# Interface changes in a minibinder for a PadR family transcriptional regulator

The target was a PadR family transcriptional regulator.

Target sequence: MKLIKKDYWKSLINMAVIKFLILRTLKTNPLHGYGILNEIKQFTEGCCTPTYGSVYPILKELCEEGYAEVKTSVVNNRERKVYYLTELGETAYYQAKEAWDDILPFLDRIIKEDSSL

Starting minibinder sequence: NPPPRGLQDLADQYGDDALERQGLRTGRRLRRLQRRAERNPDSPAKRRAYERFRDNLERFEGGDVPITVLQ

Computed backbone of the complex, before any changes:
Amino acid sequence: MKLIKKDYWKSLINMAVIKFLILRTLKTNPLHGYGILNEIKQFTEGCCTPTYGSVYPILKELCEEGYAEVKTSVVNNRERKVYYLTELGETAYYQAKEAWDDILPFLDRIIKEDSSL
Amino acid sequence: NPPPRGLQDLADQYGDDALERQGLRTGRRLRRLQRRAERNPDSPAKRRAYERFRDNLERFEGGDVPITVLQ
Repeated sequence: MKLIKKDYWKSLINMAVIKFLILRTLKTNPLHGYGILNEIKQFTEGCCTPTYGSVYPILKELCEEGYAEVKTSVVNNRERKVYYLTELGETAYYQAKEAWDDILPFLDRIIKEDSSL
Repeated sequence: NPPPRGLQDLADQYGDDALERQGLRTGRRLRRLQRRAERNPDSPAKRRAYERFRDNLERFEGGDVPITVLQ
């Protein structure tokens, strides 16, 4: 019975929001993958705590599709990968933001109405 | 070297390639456990296996426990 489990709804919400949060994070500044994960955890105040295993495949897809690029440097004799948002990725971010701008106000209003009942 | 605790420690000791490999491997395992539990709703054991791995993975990635808890 999927619909009576909070985890089912949380999974759908995580799928819908995490790619947008990655784009927003990289829009702010380039980061390595660990840094991106930490920013998402901080921004959501622990409400959505994605694993690196869910974040990395999205980063890879964004790079393969041209929305992000990765640059490698050496820090303490170890390769570090830093992700940058491309111009196409910035366009994708603004389109995603517009979609969320359309949806969030009515969801917030409905949820608050039900809580006051 | 002591077993890594958290993603930063893993990356510091073994580099970002190790971080990526660990992320892909644990992500696949988490999805497999989740699907098995969802397909068997009457099995508390399968639900507990999923939740145990999910919780251990979260604790490792946050630096609370060593990577060895994922084995």

All structures and effects described here were predicted by computation, and none was measured in the laboratory.

## Binder helix 1 and its neighbours

In the first trial, with A11→I in binder helix 1, predicted binding weakened. The alanine had only grazed target R78 and R80, and the variant could not be placed reliably on the target. A β-branched side chain may have fitted this spot poorly. The starting design remained the baseline.

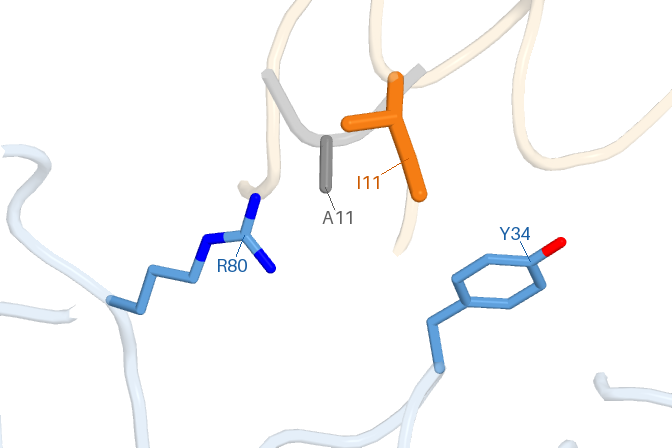
A11→I beside target Y34 and R80, with the old side chain in gray, the new one in orange and target residues in blue. Dashes in these pictures mark polar contacts in a single prediction; the description keeps to bonds found in a majority of the models.

The predicted effect on affinity of L7→I with L19→F was detrimental. L7 in helix 1 had rested against target Y34 and Y52, and L19 in helix 2 against Y52. Both replacements were hydrophobic, yet no dependable pose emerged, suggesting that shape mattered at one or both positions.

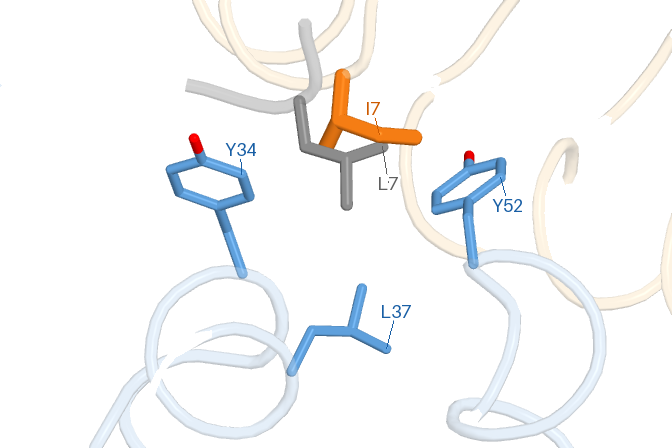
L7→I among target Y34, L37 and Y52.

The binder with Q13→W and E58→Q was predicted to roughly match the baseline, and neither change was kept. Position 13 made its hydrogen bond to target R78 through the backbone, which tryptophan could do as well. In helix 3, Q58 turned a marginal contact with target T49 into a hydrogen bond, without evident benefit to the pair.

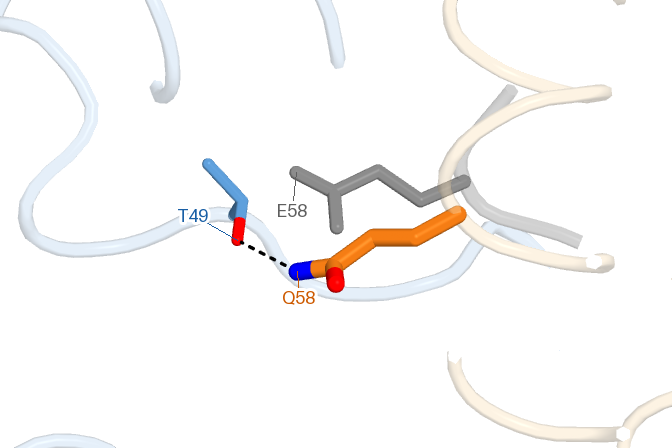
E58→Q next to target T49.

## Binder helix 2, the target strand and the tyrosines

With L7→F and D16→A, modelled binding weakened sharply, and the binder had no reliable placement. D16 in helix 2 had lain against target R80 and K81, forming a salt bridge with the former and a hydrogen bond to the backbone of the latter. An alanine side chain could supply neither bond, although the larger ring at position 7 may also have contributed.

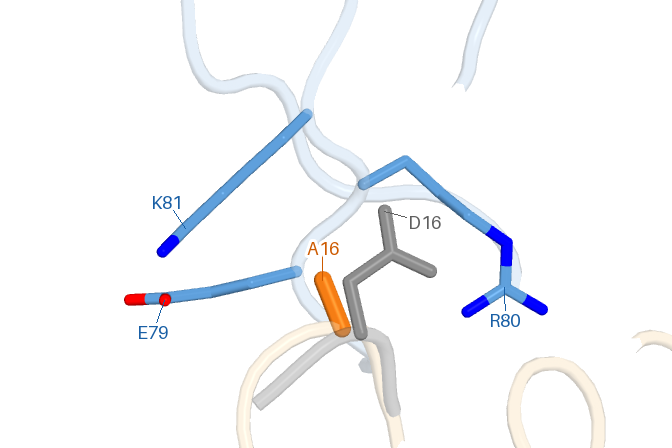
D16→A near target E79, R80 and K81, with the variant laid onto the earlier design's pose.

The computed effect on affinity of Y14→W with E20→L was strongly detrimental. Binder Y14 had only brushed target R78, whereas E20 had packed against target Y56 and K81, with a hydrogen bond to the tyrosine and a salt bridge to the lysine. Losing that carboxylate seemed the likelier cause, but the changes were not separated and the variant's pose was uncertain.

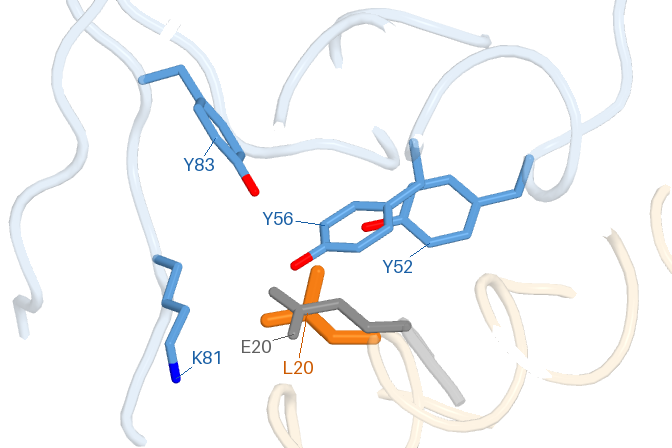
E20→L among target Y52, Y56, K81 and Y83.

The binder with Q8→R and G23→A was predicted to outbind the baseline, and both changes were carried forward. R8 lay against target Y34 much as the glutamine had. G23 had scarcely reached target Y52 and G53, while A23 packed against Y52. The added methyl group plausibly filled a small gap and steadied helix 2, though neither change could be credited alone.

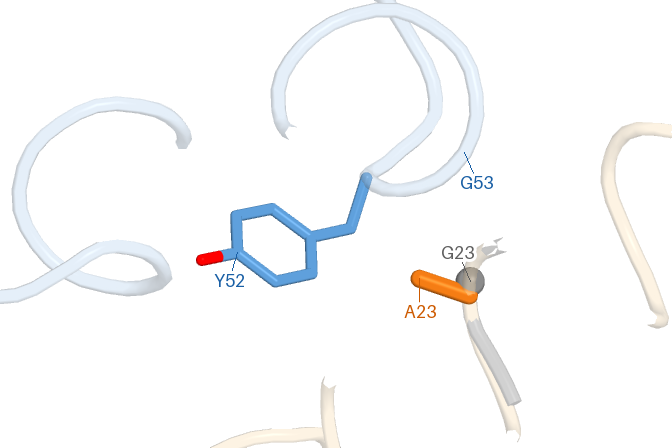
G23→A beside target Y52 and G53.

With L7→F alone, predicted binding fell far below the new baseline. Leucine had contacted both target Y34 and Y52, and phenylalanine left no trustworthy pose. The change was thus damaging even with binder D16 intact, perhaps because a rigid ring could not fit where leucine had met the two tyrosines.

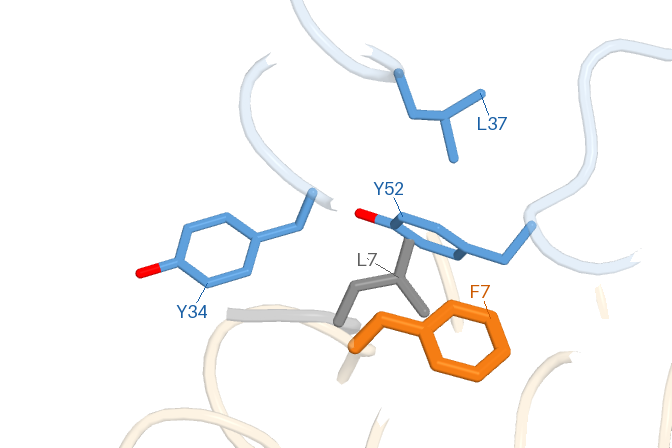
L7→F among target Y34, L37 and Y52.

## Binder helix 3 and the target's threonine loop

The expected effect on affinity of E58→L was beneficial, and the change joined the baseline. Glutamate had made only glancing contact with target T49, whereas leucine packed against T51. Threonine carries a methyl group as well as a hydroxyl, so a nonpolar partner probably suited this loop better than a charge that was costly to remove from water.

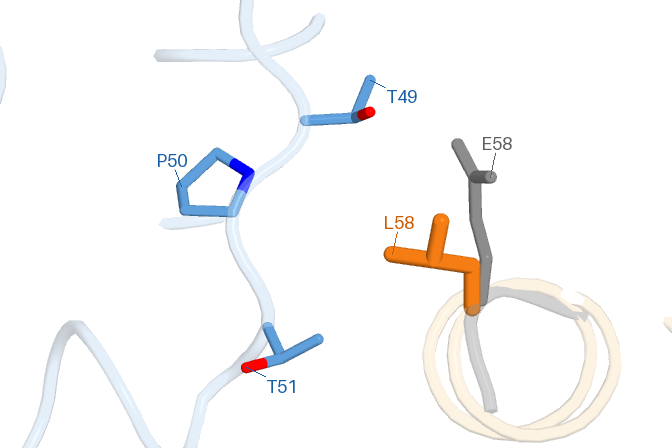
E58→L beside target T49, P50 and T51.

## The acidic and nonpolar residues of binder helix 2

The binder with G15→A and E20→R was predicted to underperform the baseline by a wide margin, and it lacked a credible pose. G15, in a binder loop, had lightly touched target R78 and E79. Arginine replaced the acid that had bonded to target Y56 and K81, and its positive charge may have repelled the lysine. Alanine could also have restricted the loop.

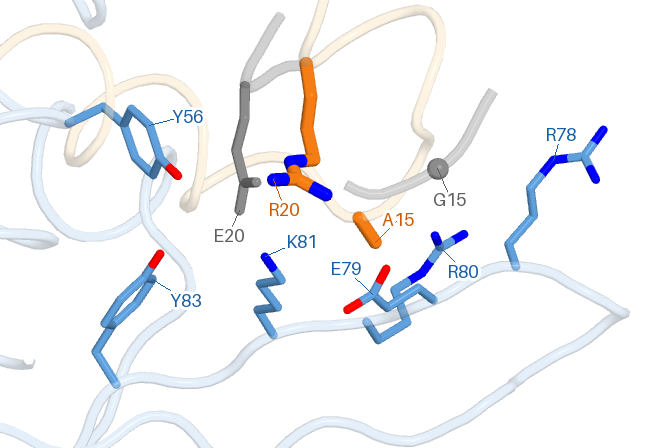
E20→R and G15→A near target Y56, R78, E79 and K81, with the variant laid onto the earlier design's pose.

With D16→Y and R31→H, computed binding weakened greatly. In the baseline, D16 had nestled against target E79, R80 and K81 and hydrogen-bonded to that strand's backbone, while binder R31 had hardly met target G53. The variant's placement was unresolved, but a bulky ring in place of the compact aspartate seemed the more probable cause.

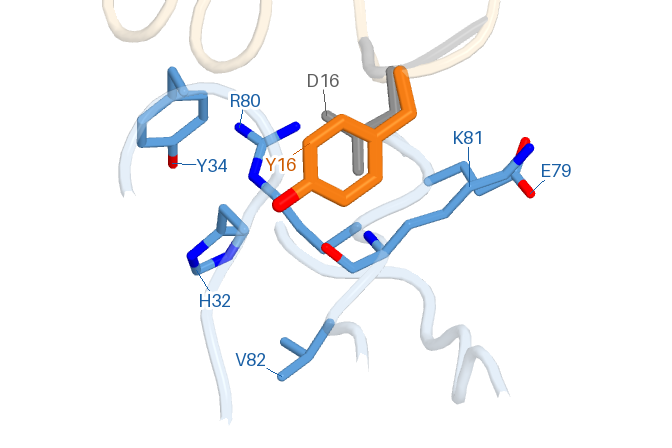
D16→Y near target Y34, E79, R80 and K81, with the variant superimposed on the earlier design's pose.

The predicted effect on affinity of L19→A was detrimental. Leucine had packed against target Y52, which alanine could only just reach. Binder E20 gained a contact with target Y52 and a hydrogen bond to Y83, but these apparently did not make up for the lost nonpolar cover on the ring.

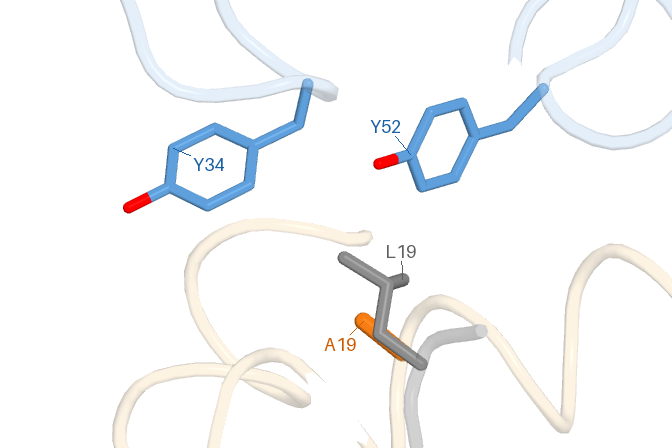
L19→A beside target Y34 and Y52.

The binder with E20→I and L24→A was expected to underperform the baseline. Isoleucine still lay against target Y56 and K81 but made neither the hydrogen bond nor the salt bridge, and A24 lost the leucine's contact with Y56. That tyrosine thus lost a polar and a nonpolar interaction together, and either could have mattered.

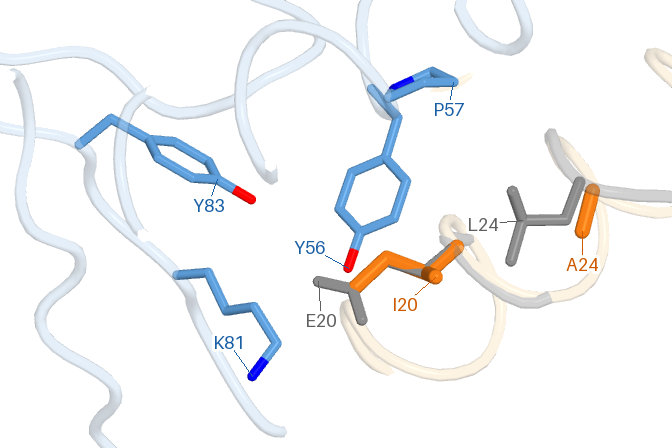
E20→I and L24→A near target Y56, P57, K81 and Y83.

## Binder helices 1 and 3

With L7→F and E61→A, modelled binding weakened severely, leaving no well-defined pose. Binder E61 had packed against target T51 and Y52 and hydrogen-bonded to the Y52 backbone. Since L7→F had been very damaging on its own, this trial revealed little about the value of E61.

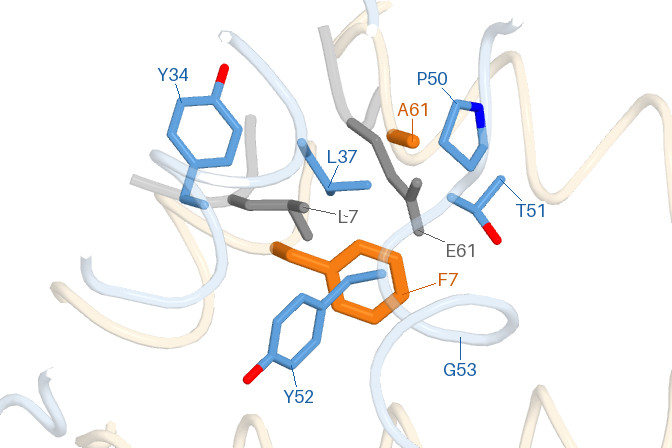
L7→F and E61→A near target Y34, L37, T51 and Y52.

The computed effect on affinity of L58→A was strongly detrimental. Leucine's packing against target T51 disappeared, and alanine made no lasting contact in its place. This supported the inference that position 58 needed a side chain long enough to reach the loop, although the lost contact did not obviously explain so large a drop.

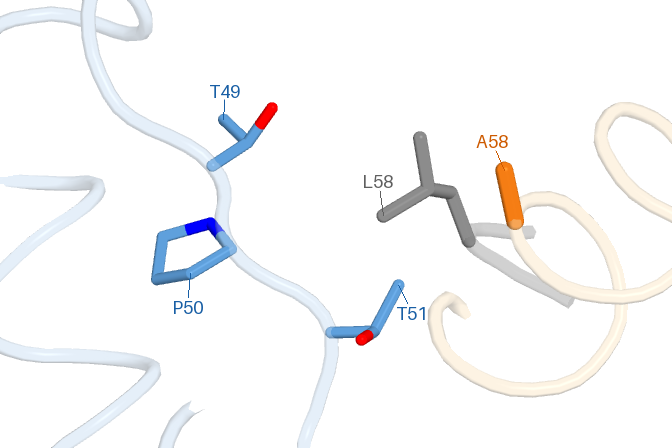
L58→A beside target T49, P50 and T51.

The binder with A11→D and E38→D was predicted to underperform the baseline. A11 by then rested against target Y34, as did its replacement, while position 38 had no persistent target contact in either form. Elsewhere, binder D17 lost its salt bridge to target K81. A charge against the aromatic ring may have been unfavourable, though the trial did not isolate it.

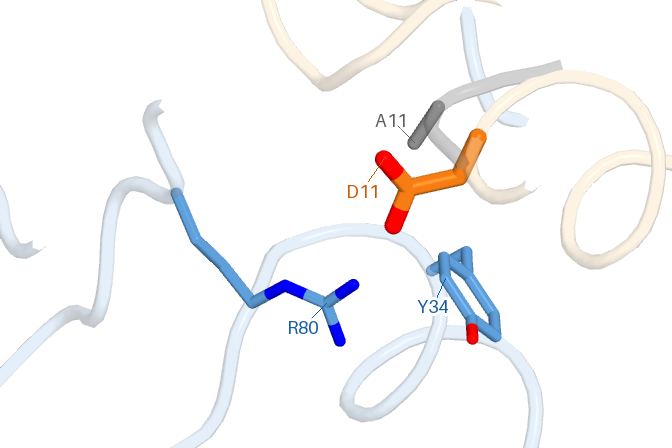
A11→D beside target Y34 and R80.

## Around target Y52 and the edge of the interface

With Q13→D and L19→M, predicted binding weakened greatly. Q13 had made a backbone hydrogen bond to target R78, and L19 had covered target Y52. The variant could not be positioned with confidence, so its contacts offered no explanation.

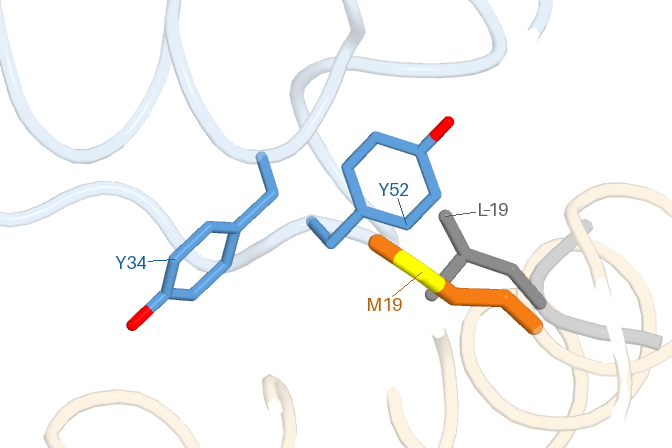
L19→M beside target Y34 and Y52.

The expected effect on affinity of L19→M with Q22→Y was beneficial, and this variant became the baseline. Methionine preserved the packing against target Y52, and Y22 joined it there, where glutamine had made no stable contact. Binder A23 also gained contact with target Y56, and L58 with target T49, while D17 and E20 lost their salt bridges to target K81. Broader packing around the tyrosines may have outweighed those losses. Methionine was evidently acceptable alongside Y22, which cast suspicion on Q13→D in the preceding trial without proving it responsible.

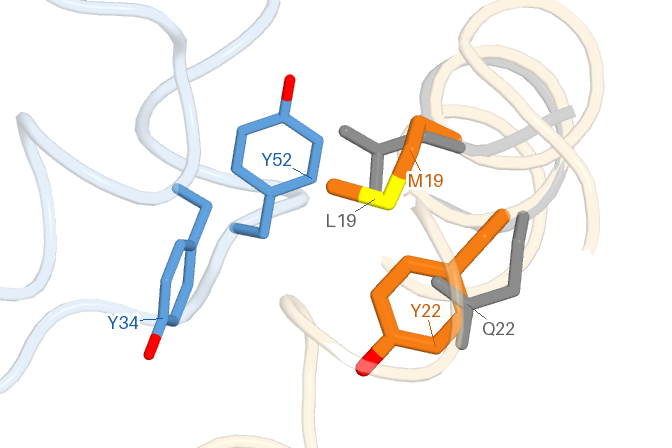
L19→M and Q22→Y beside target Y34 and Y52.

The binder with G6→S was predicted to roughly match the baseline, and the change was not retained. Neither glycine nor serine at this loop position made a sustained contact with the target, consistent with the neutral result.

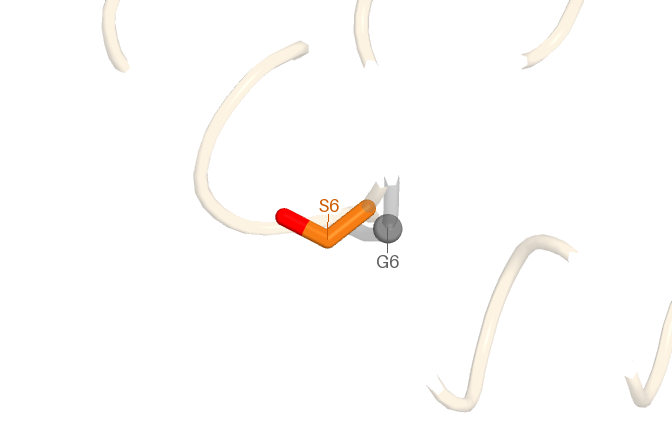
G6→S, with no target residue close enough to be drawn.

## The interface as a whole

The best design carried Q8→R, L19→M, Q22→Y, G23→A and E58→L. It was predicted to bind far better than the starting design, and its interface was modelled with confidence.

Final minibinder sequence: NPPPRGLRDLADQYGDDAMERYALRTGRRLRRLQRRAERNPDSPAKRRAYERFRDNLLRFEGGDVPITVLQ

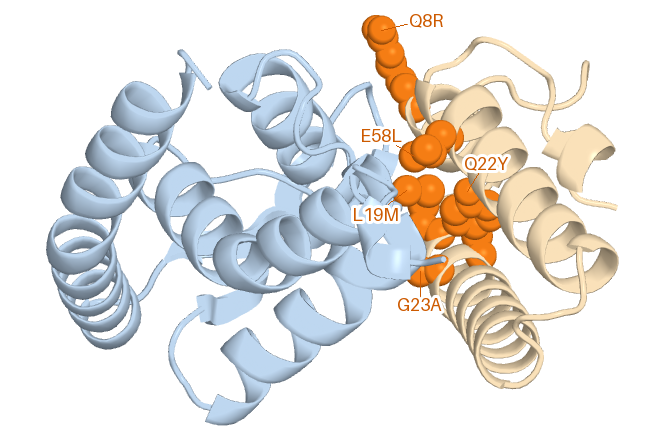
The whole final complex, with the target in pale blue, the binder in pale orange and side chains that differ from the start as orange spheres.

The predictions favoured close, well-fitted packing around the target's Y34, Y52 and Y56. On the binder, this meant leucine at position 7, a long aliphatic side chain such as leucine or methionine at 19, and alanine at 11. Binder Y22 and A23 extended the packing, although each arrived with a second change, and R8 and L24 also lay against the tyrosines. At the target's T49 and T51 loop, leucine at binder position 58 gave the only gain traced to a single change, beside contacts from binder L57 and E61 that were never tested in isolation.

Among polar residues, the predictions favoured keeping binder D16 against the backbone of target K81 and binder E20 hydrogen-bonded to target Y56. Every variant that replaced either fared worse, though always with an accompanying change. Binder D12 and Q13 held target R78 through backbone hydrogen bonds, and D12 paired with target R80, whereas the salt bridges to K81 appeared dispensable. The changes to avoid were phenylalanine at 7, isoleucine at 11 and alanine at 19 or 58, and, less certainly, aspartate at 11 or 13 and loss of the acids at 16 and 20.